Researcher: What surface does this nanobody cover? The target is a DUF2283 domain-containing protein from Alphaproteobacteria.

Target sequence: MKLSYDPKANVAYIRLRERRGDVETLEITADFFVDIDETGAVCGIELLNANEQLVAGDDGRLVFVNQMNGESGELRVA

Starting nanobody: EVQLVESGGGLVQAGGSLRLSCVASGITSKVYFGAWYRQPPGNERDWVATIAGDRIKYADSVKGRFTVSRDNAKNTLYLQMNSLEPEDTATYYCWDGGNFIWGQGTLVTVSS

Predicted structure:
Amino acid sequence: MKLSYDPKANVAYIRLRERRGDVETLEITADFFVDIDETGAVCGIELLNANEQLVAGDDGRLVFVNQMNGESGELRVA
Amino acid sequence: EVQLVESGGGLVQAGGSLRLSCVASGITSKVYFGAWYRQPPGNERDWVATIAGDRIKYADSVKGRFTVSRDNAKNTLYLQMNSLEPEDTATYYCWDGGNFIWGQGTLVTVSS
């Protein structure tokens, strides 16, 4: 999973997995798009107004937790 | 595998126009979330515009002068630059969000 985030541009992209074949982009809201590959799987998420959607309330950090083994980490993204 | 190649840069006088192209190649070459950035000499990379779905956002410094378009049949992202100013002098890069890759860049020099 990869995240690109530009807080000045206020845009982000989340790649959930590598696409297989061509991609169709579906608008869920004006600021949230889902990219679906030819297998019918979601491969990516396009974010406009990304500052409000990603980092508001989380002090500009991305946190992961693996609840099976207790590993955790964080990355300052803003 | 997947590569982005920018072209169309060059020397132009202030007030002039240029059109940059970003051609994507490879098995999965369609650019559906793309951006243009620029790096002025001796400065940090700066955001120019982003295309997401059918929406395009521009930096305030280029709004009204620059236009992004996409040709999916040619796997090409365009940047039309009009009313160029010396402050637009930079190496222009395209970014493909789907493949997380940058192009190598094309130099634009605007002389007064």

Modeller: Mostly strands, with the target's V11, Y13, F33 and L48 lying among charged residues such as R15, E27, E46 and the loop residue R19. Numbering is sequential along each chain, not an antibody scheme. Every structure and every gain, loss or tie here is computed, not measured.

Researcher: Should I prioritize F to R at position 100, in CDR3?

Modeller: No, predicted binding falls sharply. The binder's F100 rests against the target's K2, L3, S4, Y13 and R15, whereas the variant finds no reliable placement. A positive charge probably sits badly beside K2 and R15.

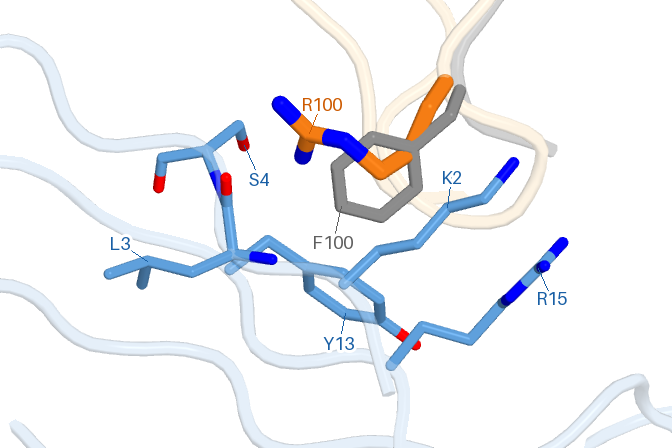
F to R at position 100, overlaid on the earlier pose near K2, Y13 and R15, with the old side chain gray, the new orange and target residues blue. These views use one predicted model apiece and draw its polar contacts as dashes; the text goes by what most predictions agree on, which may be fewer bonds.

Researcher: Do V to T at position 31, G to L at 53 and G to P at 97 leave affinity intact?

Modeller: Predicted affinity actually increases, making this the running best. In CDR2, L53 trades glycine's backbone hydrogen bond to the target's E46 for contact with its F33. P97 settles against the target's Y13, and T31 grazes its R19 and V23. Added nonpolar contact may outweigh lost hydrogen bonds, but no swap is isolated.

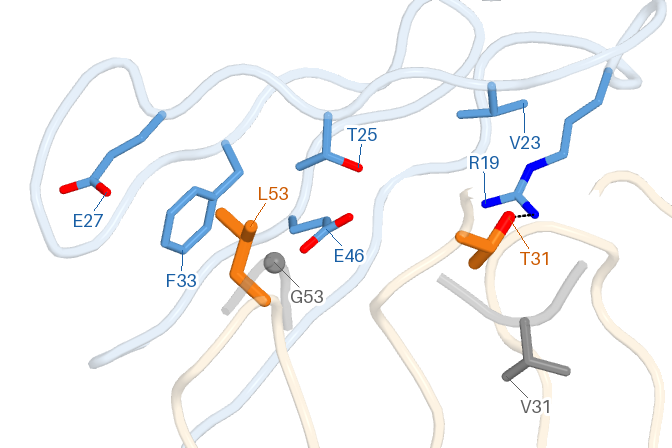
G to L at position 53 and V to T at 31, near the target's R19, V23, F33 and E46.

Researcher: With T to W at position 50, in CDR2, would binding get stronger?

Modeller: Yes, it is predicted to, and the swap carries forward. Threonine touches only the target's V11. Tryptophan also reaches L48 and hydrogen-bonds to the A9 backbone, plausibly covering this hydrophobic patch better.

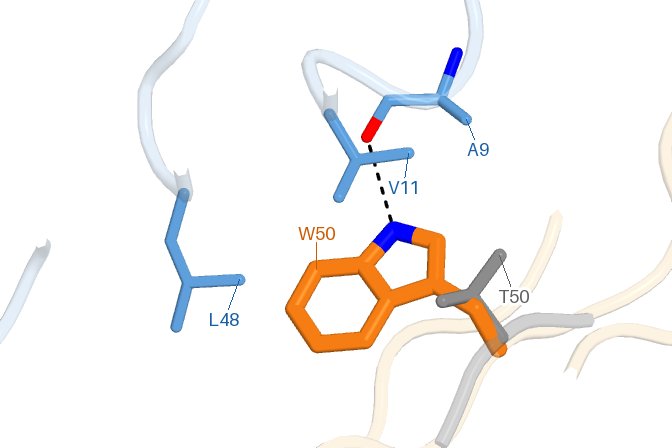
T to W at position 50, beside the target's A9, V11 and L48.

Researcher: Should I prioritize F to Q at position 33, A to M at 52 and F to I at 100?

Modeller: No, predicted binding falls steeply. In CDR1, Q33 loses the ring's contact with the target's V11 and only brushes E46. M52 adds contact with that glutamate, but I100 lets go of the target's L3 and S4. Either lost ring could be responsible.

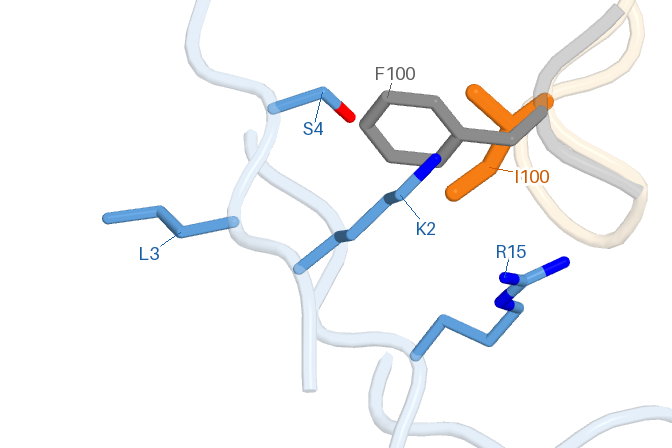
F to I at position 100, with the target's K2, L3, S4 and R15.

Researcher: Does W to I at position 50 leave affinity intact?

Modeller: Yes, predicted affinity is about the same, and the running best keeps W50. Isoleucine still meets the target's V11 but gives up L48 and the A9 hydrogen bond. That suggests hydrophobic cover of V11 matters more than those extras.

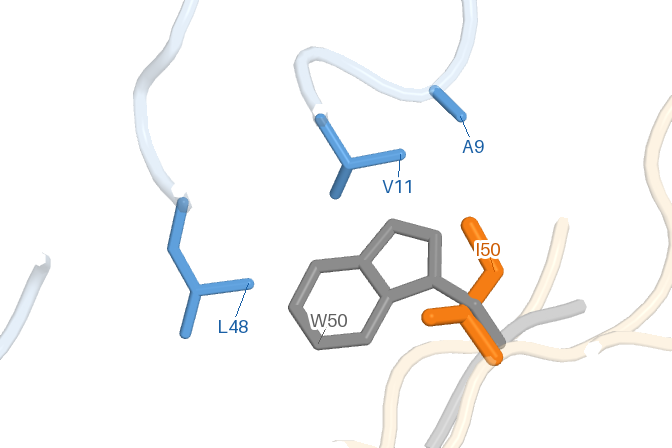
W to I at position 50, near the target's A9, V11 and L48.

Researcher: Would F to E at position 100 strengthen binding?

Modeller: No, it is predicted to weaken greatly. Glutamate forms salt bridges with the target's K2 and R15 but leaves L3 and S4. With both charges faring badly, the site seems to need the ring's broad contact.

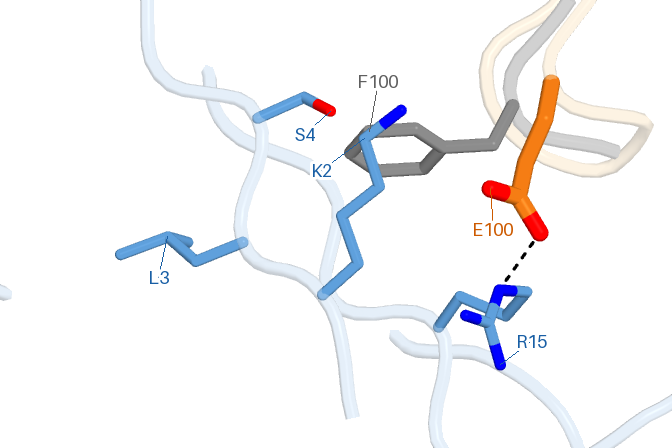
F to E at position 100, among the target's K2, L3, S4 and R15.

Researcher: Should I prioritize A to D at position 52, L to I at 53 and R to F at 55?

Modeller: No, modelled binding falls a long way. D52 puts a negative charge near the target's E46, and I53 slips off the target's F33. F55 keeps arginine's nonpolar contacts but loses its salt bridge to the target's E27 and hydrogen bond to the A30 backbone. Any of these could contribute.

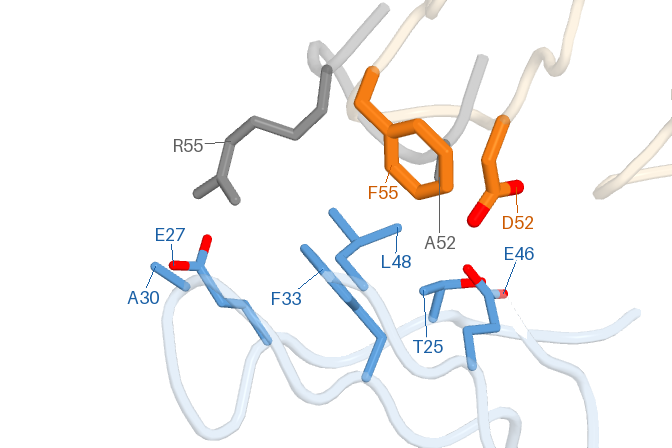
R to F at position 55 and A to D at 52, near the target's E27, A30, F33 and E46.

Researcher: Does F to I at position 33 leave affinity intact?

Modeller: No, predicted affinity drops sharply. Isoleucine keeps the target's E46 but loses V11, and the binder's A52 parts from the target's F33. Branching next to the backbone may fit poorly here.

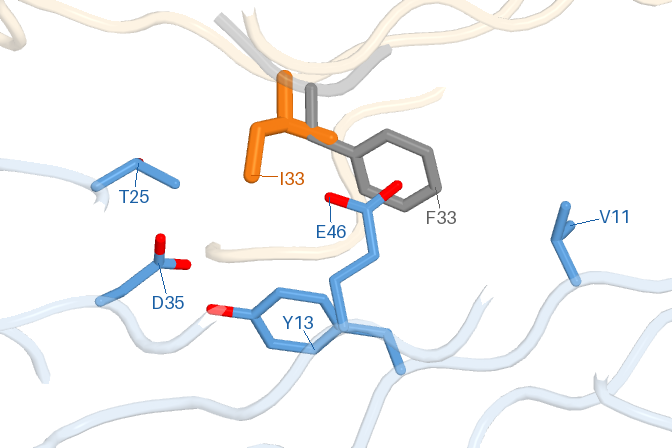
F to I at position 33, with the target's V11, Y13 and E46.

Researcher: Would F to M at position 33 strengthen binding?

Modeller: No, predicted binding stays about the same, so the running best stands. Methionine also loses the target's V11, but gains Y13 and a backbone hydrogen bond to E46. These may compensate, and a ring appears unnecessary.

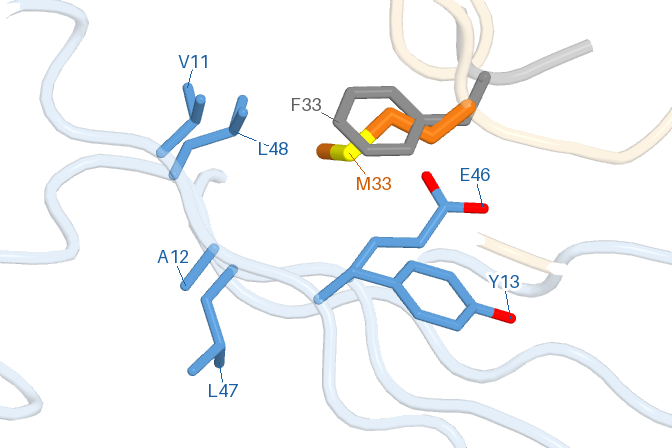
F to M at position 33, by the target's V11, Y13 and E46.

Researcher: Should I prioritize L to F at position 53, G to R at 98 and N to L at 99?

Modeller: No, predicted binding falls heavily. F53 keeps leucine's partners, and L99 only skims the target. R98 gains a salt bridge to the target's D35 but comes close to its R19, while the binder's F33 and K57 lose contacts. Repulsion or crowding may contribute, though the swaps cannot be separated.

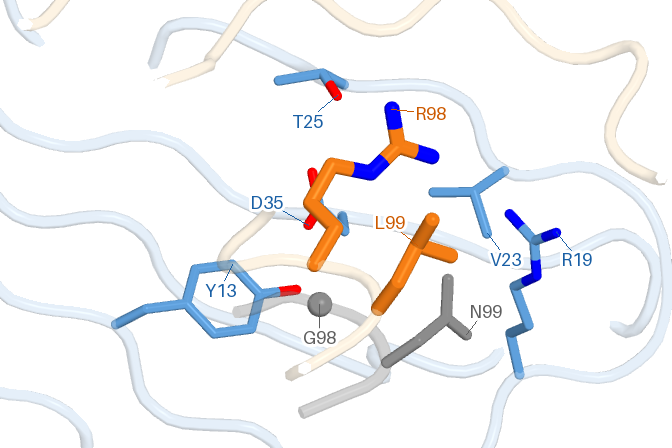
G to R at position 98 and N to L at 99, near the target's Y13, R19 and D35.

Researcher: Do Y to T at position 32, F to L at 33 and N to D at 99 leave affinity intact?

Modeller: Predicted affinity actually rises, and this becomes the running best. T32 meets the target's V23 and D35, where tyrosine had no stable partner. L33 keeps the target's V11 and E46, adding Y13 and a backbone hydrogen bond to E46. D99 turns a glancing contact with the target's R19 into a salt bridge. The binder's T31 also gains hydrogen bonds to the target's T25, so CDR1 may seat better overall.

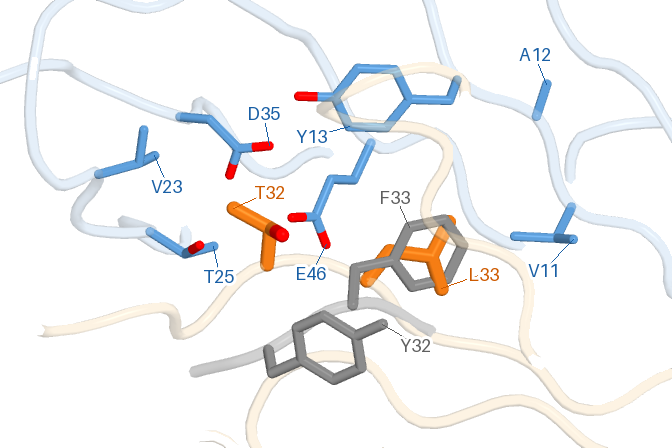
F to L at position 33 and Y to T at 32, with the target's V11, Y13, V23, D35 and E46.

Researcher: With T to D at position 32, L to H at 33 and K to S at 57, would binding get stronger?

Modeller: No, it is expected to weaken, so these are dropped. D32 leaves the target's V23 and D35, and S57 loses lysine's hydrogen bond to the target's A9 backbone. H33 hydrogen-bonds to the target's T25, D35 and E46 but abandons V11. The new polar contacts apparently fail to cover the combined losses.

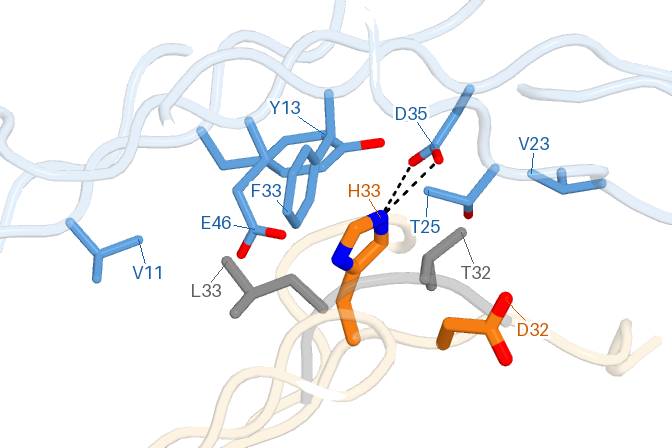
L to H at position 33 and T to D at 32, near the target's V11, T25, D35 and E46.

Researcher: Should I prioritize P to T at position 97?

Modeller: No, predicted binding falls. Both residues touch the target's Y13, but the binder's T32 and L33 lose contacts. Proline's rigidity may help hold the neighbouring loop in place.

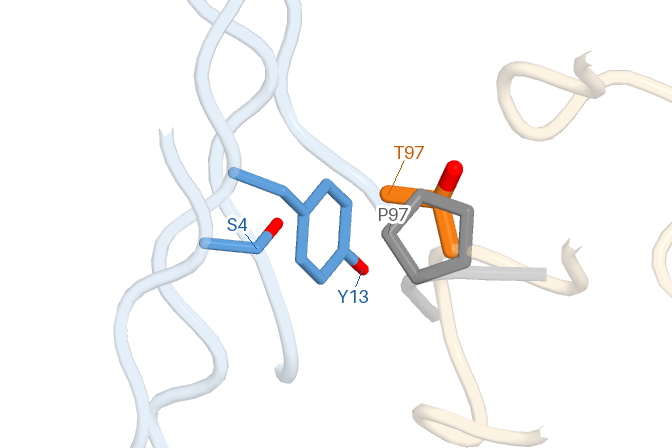
P to T at position 97, beside the target's S4 and Y13.

Researcher: Does D to E at position 99 leave affinity intact?

Modeller: No, computed affinity drops steeply. The salt bridge to the target's R19 survives, but the binder's I27, T28 and T31 lose contacts with the target's R19, D22 and T25. The longer side chain may disturb that arrangement.

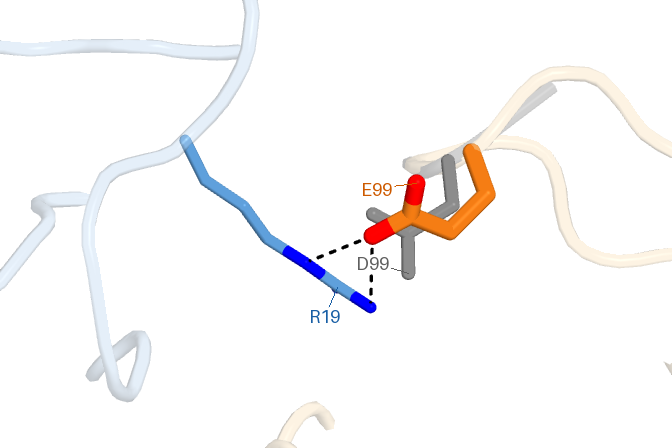
D to E at position 99, facing the target's R19.

Researcher: Would R to N at position 55 strengthen binding?

Modeller: No, it is predicted to weaken. Asparagine keeps the target's L48 but loses E27, A30 and F33. Arginine probably suits this spot because its long stem covers nonpolar surface while its tip pairs with the acid.

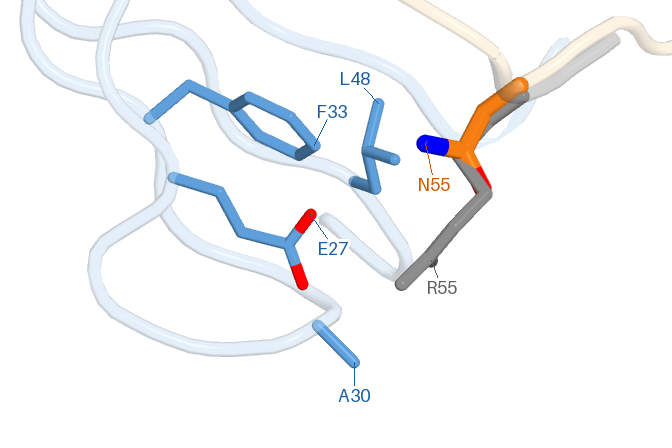
R to N at position 55, with the target's E27, A30, F33 and L48.

Researcher: Should I prioritize T to H at position 31, A to M at 52 and F to T at 100?

Modeller: No, predicted binding falls sharply. H31 loses threonine's hydrogen bonds to the target's T25, and T100 holds only the target's K2. M52 gains the target's E46 and L48, apparently too little to compensate. The blame cannot be assigned to one swap.

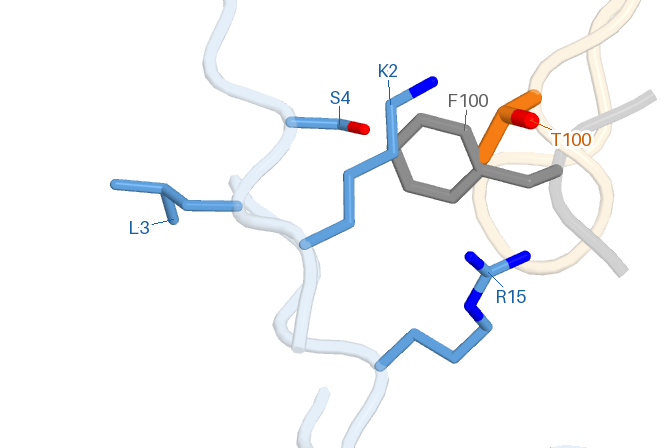
F to T at position 100, near the target's K2, L3, S4 and R15.

Researcher: Which design is best overall?

Modeller: The one combining T31, T32, L33, W50, L53, P97 and D99. It has a confidently modelled interface and is predicted to bind far better than the start.

Final nanobody: EVQLVESGGGLVQAGGSLRLSCVASGITSKTTLGAWYRQPPGNERDWVAWIALDRIKYADSVKGRFTVSRDNAKNTLYLQMNSLEPEDTATYYCWDPGDFIWGQGTLVTVSS

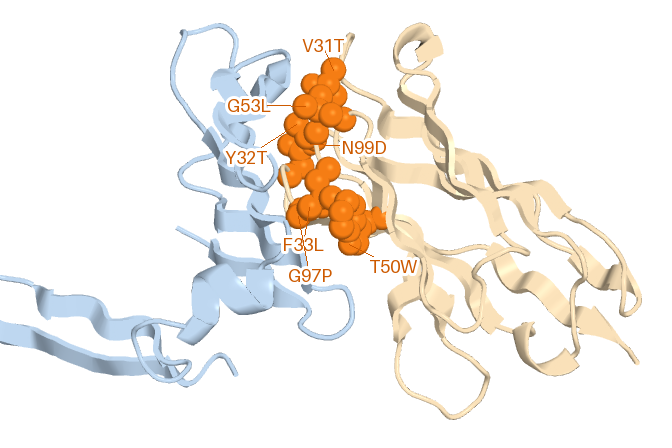
The final complex, with the target pale blue, the binder pale orange and side chains that differ from the start as orange spheres.

Researcher: What does this target want from a binder?

Modeller: The predictions favor hydrophobic contact across the strands, edged by well-placed polar groups. That means F100 over the target's K2 to S4, W or I at position 50 over its V11, and L, M or F at position 33 beside its E46. They also favor P97 against the target's Y13, R55 reaching its E27 and the short acid D99 meeting its R19. T31, T32 and L53 fit well, though their support comes only from combined swaps.

They argue against either charge at position 100, isoleucine at 33, threonine at 97, glutamate at 99 and asparagine at 55. More tentatively, avoid new like charges near the target's E46 or R19, and be wary of any salt bridge that costs close contact elsewhere.